# Shaping an antibody to the mixed surface of YbaQ

The site on YbaQ, a putative bacterial HTH-type transcriptional regulator, poses a problem of mixed chemistry. Oily side chains lie beside charges of both signs and loops with exposed backbone. A binder has to cover the nonpolar parts without leaving polar groups cut off from water and short of partners.

The target sequence: MTQRLPNIHPGDILLEDFIEPMGLTKNGLATAIGVPATRIGEIARGARSITADTDLRLSRFFGTSEGYWLRLQNAYDLEQAKRGQRYDGIRPYAA

The starting antibody Fv: VH: QVQLVQSGAEVKKPGASVKVSCKGSGYTQPAFFLHWVRQAPGQRLEWIGEILYILGAAKYNQKFKGRVTLTVDISASTAYMELSSLRSEDTAVYYCAREDNLGQNLVLLIWGQGTLVTVSS VL: DVVMTQSPLSLPVTPGEPASISCRSSQSLLNSEGINALNWYLQKPGQSPQLLIYGASNRFSGVPDRFSGSGSGTDFTLKISRVEAEDVGVYYCMQVRQTPYTFGQGTKVEIK

All structures and outcomes here are computed rather than measured, so read every effect on binding as a prediction. Heavy- and light-chain residues carry H: and L:, target residues have no prefix, and numbering runs sequentially along each chain. Each variant is built on and compared with the baseline, the best design so far.

## 1. What does H:I54->V do?

Result: It scores level with the baseline and is not kept. Either side chain at this CDR-H2 position rests against I8, so isoleucine's extra carbon seems to add little.

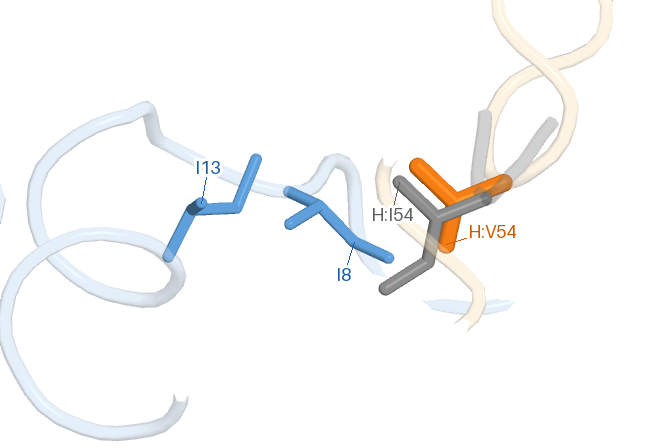
H:I54->V beside I8 and I13, with the old side chain gray, the new one orange and target residues blue. The close-ups each come from a single predicted structure, whose polar contacts are dashed; the description keeps to bonds found in a majority of the models.

## 2. How does H:N101->F/L:E33->D fare?

Result: It scores far below the baseline. In CDR-H3, H:N101 touches T64 and hydrogen-bonds to the backbone and side chain of S65, while L:E33 in CDR-L1 only grazes the target. The variant cannot be placed reliably. Phenylalanine's inability to form those bonds may matter, but neither substitution is isolated.

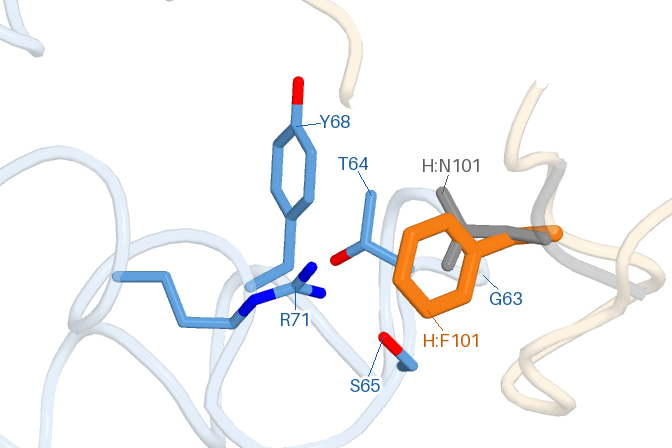
H:N101->F laid onto the earlier design's pose, near T64, S65 and Y68.

## 3. What follows from H:L55->Q?

Result: The variant is expected to be a stronger binder and becomes the baseline. The CDR-H2 leucine lies against N7, I8 and A75, whereas glutamine hydrogen-bonds to N7 and the A75 backbone. Its flexible amide appears well placed for these polar groups.

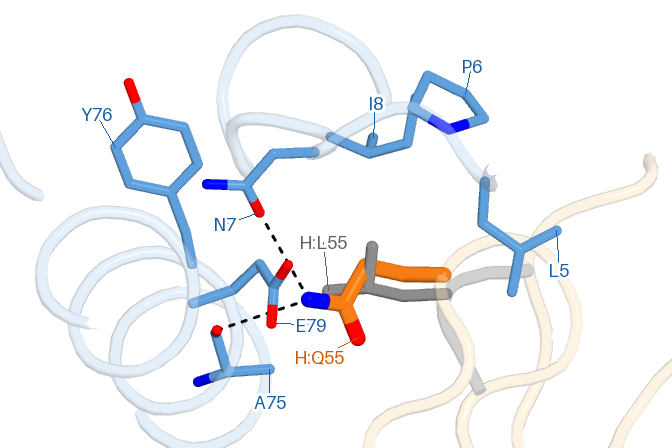
H:L55->Q among N7, I8, A75 and E79.

## 4. What about H:Q29->L/H:Q104->Y?

Result: The pair is predicted to be very harmful. In CDR-H1, leucine nearly loses glutamine's contact with D17. In CDR-H3, tyrosine bonds to the R60 backbone, but the main-chain hydrogen bond with G63 disappears. Either loss could outweigh the gains, which include a salt bridge from L:E33 to R60.

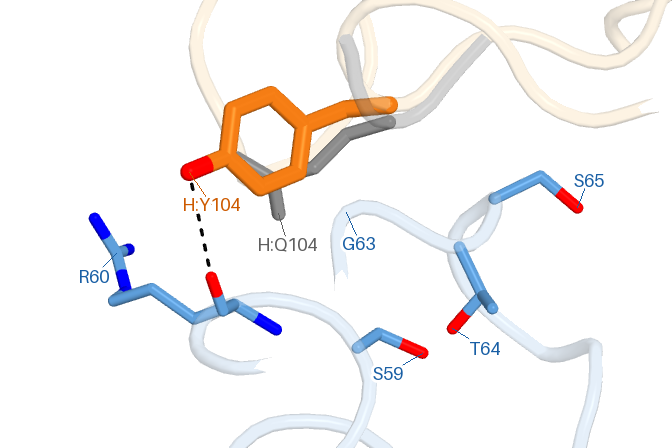
H:Q104->Y beside S59, R60 and G63.

## 5. Where does H:F33->L/H:I54->L/H:N101->R land?

Result: It scores far below the baseline. The original residues cover Y68, R71 and L72 (H:F33), I8 (H:I54), and T64 and S65 (H:N101). With no dependable model of the new complex, the damage cannot be traced to one substitution.

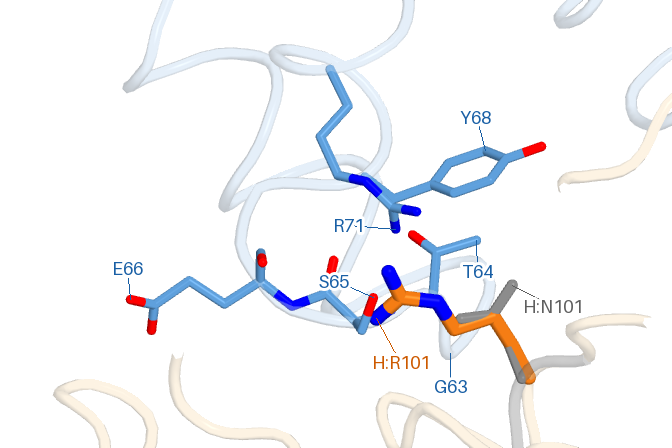
H:N101->R laid onto the earlier design's pose, near S65, E66 and R71.

## 6. What is the effect of H:L106->I/L:E33->D?

Result: A weaker binder is expected. Isoleucine in CDR-H3 makes fuller contact with S65, and H:Q104 reaches R60. The shorter aspartate brushes only R60, where glutamate also skims L56, S59 and E66. These small shifts do not clearly explain the drop.

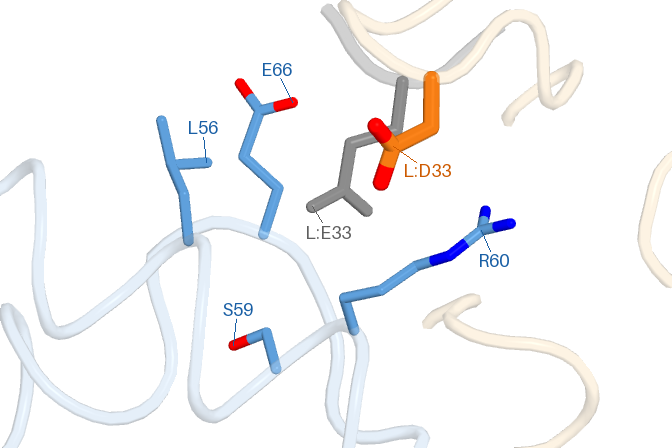
L:E33->D near L56, S59, R60 and E66.

## 7. How does H:Q104->G compare?

Result: It scores below the baseline. Glycine keeps the main-chain bond with G63 but gives up glutamine's packing against S59 and G63. That loss, or a floppier loop, may account for the cost.

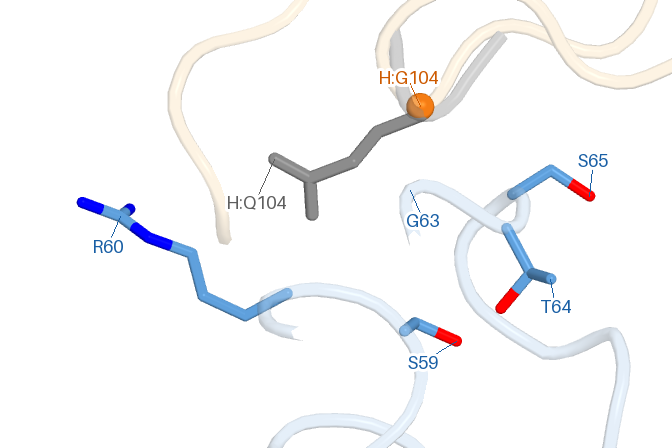
H:Q104->G beside S59, R60 and G63.

## 8. What comes of H:I54->V/H:N101->P/L:N31->L?

Result: The set is predicted to be harmless, and the baseline stands. Proline trades the S65 hydrogen bonds for contact with Y68, while valine still meets I8 and leucine still meets E66. L:R97 loses its salt bridge to E66, but CDR-H1 gains bonds to D17 and contact with F18. Gains and losses may cancel.

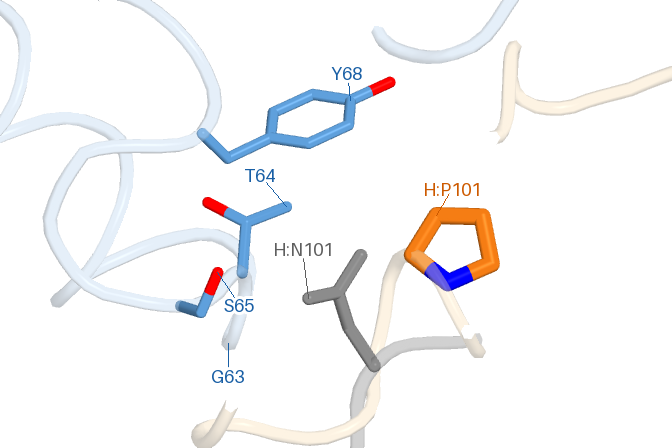
H:N101->P near T64, S65 and Y68.

## 9. How does H:F33->L/H:I54->T/H:N101->S perform?

Result: It is expected to be a much weaker binder. Its position on the target is too uncertain to read contacts from. It shares H:F33->L with variant 5, which casts suspicion on losing the aromatic ring over Y68, R71 and L72, although both variants also alter H:I54 and H:N101.

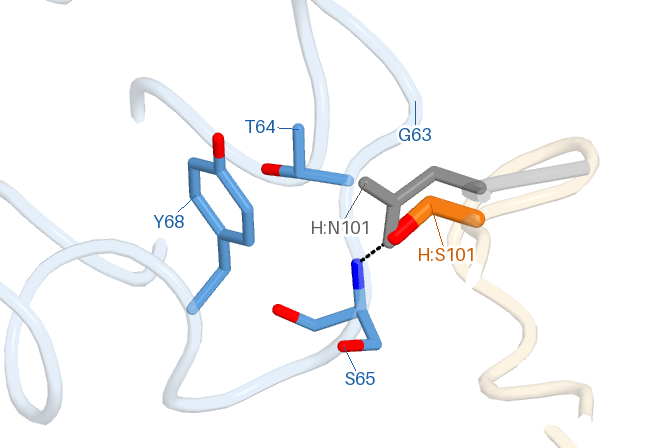
H:N101->S near T64, S65 and Y68.

## 10. What does L:E33->L change?

Result: It scores about the same as the baseline and is set aside. Leucine settles against L56 and E66, which glutamate hardly reaches, and H:Q104 picks up R60. The added contact brings no clear predicted benefit.

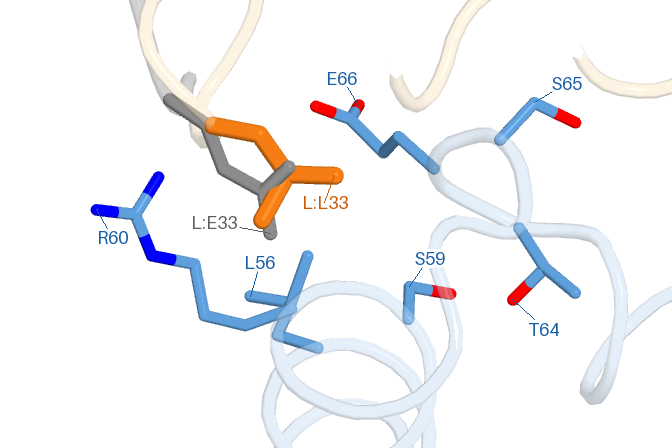
L:E33->L among L56, R60 and E66.

## 11. What happens with H:Q29->L alone?

Result: The substitution is predicted to be harmful. Leucine still touches D17, but it offers the carboxylate no hydrogen-bond donor. That mismatch plausibly outweighs a new H:P30 contact with D17 and a salt bridge between L:E33 and R60.

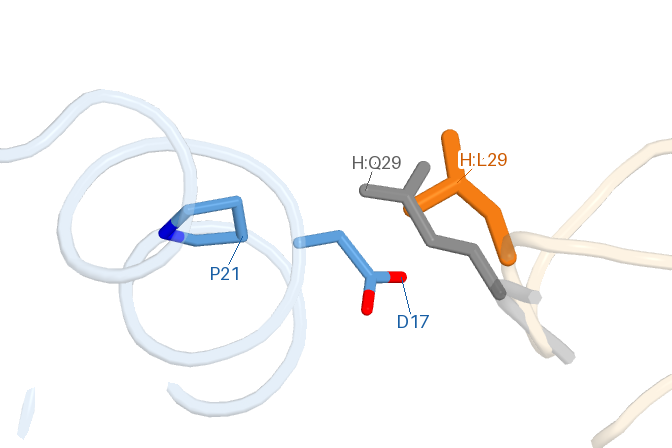
H:Q29->L beside D17 and P21.

## 12. Where does H:H35->Y/L:N31->D stand?

Result: It scores far below the baseline. Tyrosine in CDR-H1, like histidine, scarcely reaches R71. Aspartate in CDR-L1 keeps asparagine's contact with E66 but brings like charges together. H:Q29 also loses D17, though other contacts form. Charge repulsion or tyrosine's bulk could be responsible, and this pair cannot separate them.

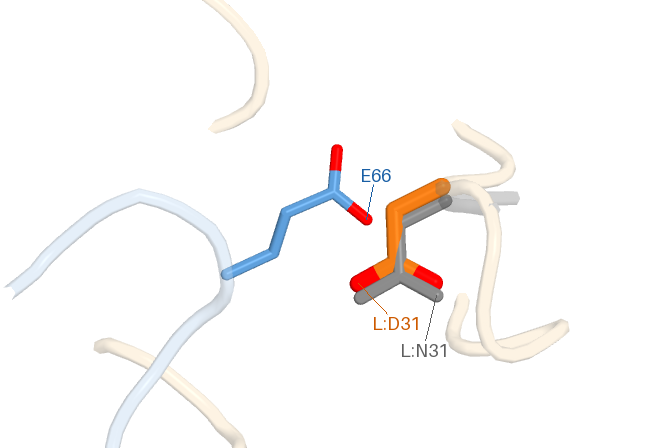
L:N31->D next to E66.

## 13. What does H:Q29->S/L:E33->L do?

Result: It scores above the baseline, and both substitutions carry forward. Serine turns simple contact with D17 into a hydrogen bond, while leucine again meets L56 and E66. Since L:E33->L alone is neutral, the serine probably makes the difference, by itself or together with the leucine.

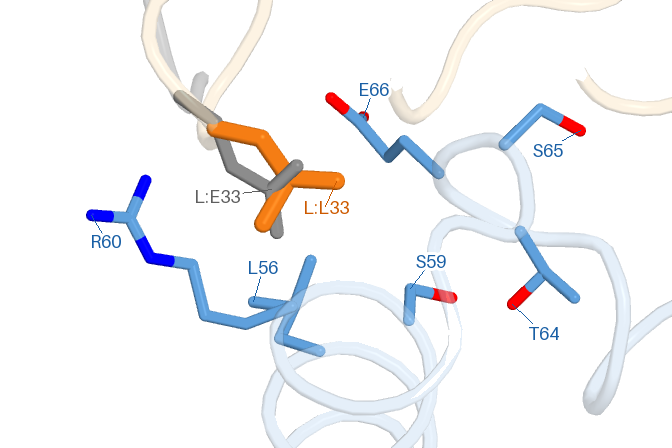
L:E33->L with L56, S59, R60 and E66.

## 14. How does H:N101->H/H:Q104->G/L:N31->D fare?

Result: The trio is predicted to be helpful and becomes the baseline. Histidine preserves the T64 contact and S65 hydrogen bonds while adding packing against S65 and Y68. Glycine retains the G63 backbone bond but sheds its other contacts, and L:L33 shifts from E66 toward S59 and R60. Aspartate sits close to the like-charged E66.

Histidine is a plausible source of the gain, given that H:Q104->G alone scores below an earlier baseline, but no variant isolates it.

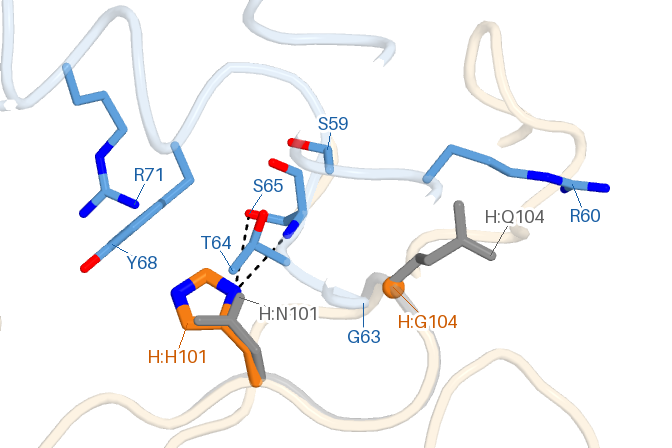
H:N101->H and H:Q104->G near R60, G63, S65 and Y68.

## 15. What follows from H:Q55->Y?

Result: The variant is expected to be a weaker binder. Tyrosine lies against N7 and I8, bonding to N7 and the I8 backbone, and H:I74 gains contact with target residue L5. Glutamine's bond to the A75 backbone is lost, which suggests that this bond, or a slimmer side chain, is worth more than the additions.

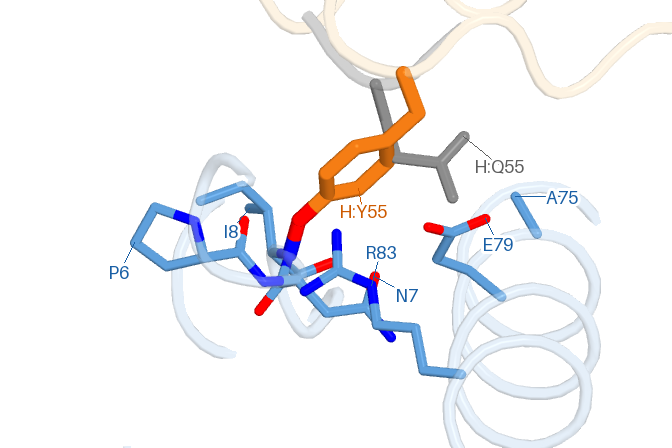
H:Q55->Y among N7, I8 and A75.

## 16. What about H:E50->D/H:G104->H/L:S32->K?

Result: It scores below the baseline. The shorter aspartate in CDR-H2 keeps the salt bridge to R71, but the positive H:K59 now lies near that arginine. Lysine in CDR-L1 loses serine's side-chain bond to E66 while keeping the backbone one. Either change might offset histidine's new bonds to the S59 and R60 backbones.

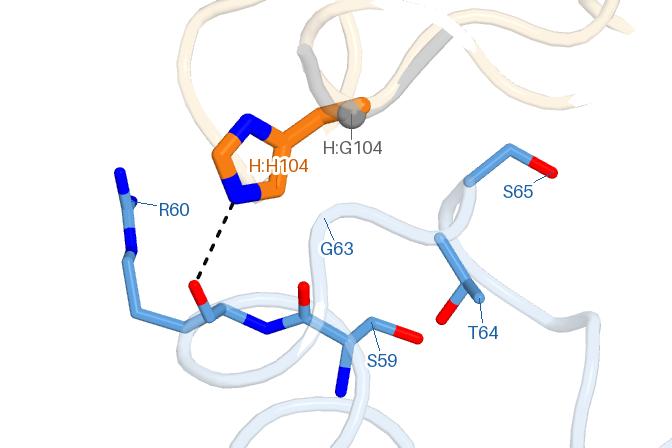
H:G104->H beside S59, R60 and G63.

## The resulting design

Variant 14 is the overall best and scores far above the start. It carries H:Q29->S/H:L55->Q/H:N101->H/H:Q104->G/L:N31->D/L:E33->L, and its interface is modelled with confidence.

Its sequence: VH: QVQLVQSGAEVKKPGASVKVSCKGSGYTSPAFFLHWVRQAPGQRLEWIGEILYIQGAAKYNQKFKGRVTLTVDISASTAYMELSSLRSEDTAVYYCAREDHLGGNLVLLIWGQGTLVTVSS VL: DVVMTQSPLSLPVTPGEPASISCRSSQSLLDSLGINALNWYLQKPGQSPQLLIYGASNRFSGVPDRFSGSGSGTDFTLKISRVEAEDVGVYYCMQVRQTPYTFGQGTKVEIK

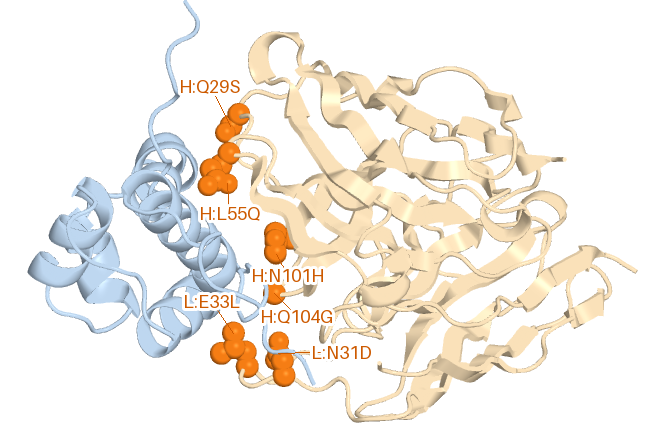
The whole final complex, with the target pale blue, the binder pale orange and side chains that differ from the start as orange spheres.

## What YbaQ wants from a binder

The predictions favor keeping an aromatic H:F33 over Y68, R71 and L72, with the acids H:E50 and H:E99 paired to R71. Nonpolar H:A31, H:L52, H:I54 and H:A57 cover I13, L72, I8 and A75, and valine serves equally in place of H:I54.

Around this core, they favor well-placed hydrogen bonds: a small hydroxyl at H:S29 for D17, an amide at H:Q55 for the A75 backbone, and a polar ring at H:H101 for S65 and Y68. The H:G104 backbone pairs with G63, while L:S32 and L:R97 hold E66. The glycine itself, L:D31 and L:L33 belong to favorable combinations but show no benefit of their own.

The models argue against leucine facing D17 and tyrosine in place of H:Q55. More tentatively, they disfavor removing the H:F33 ring or losing the G63 backbone bond. Extra contact alone does not reliably improve predicted binding on this surface, where the chemical match appears to count for more.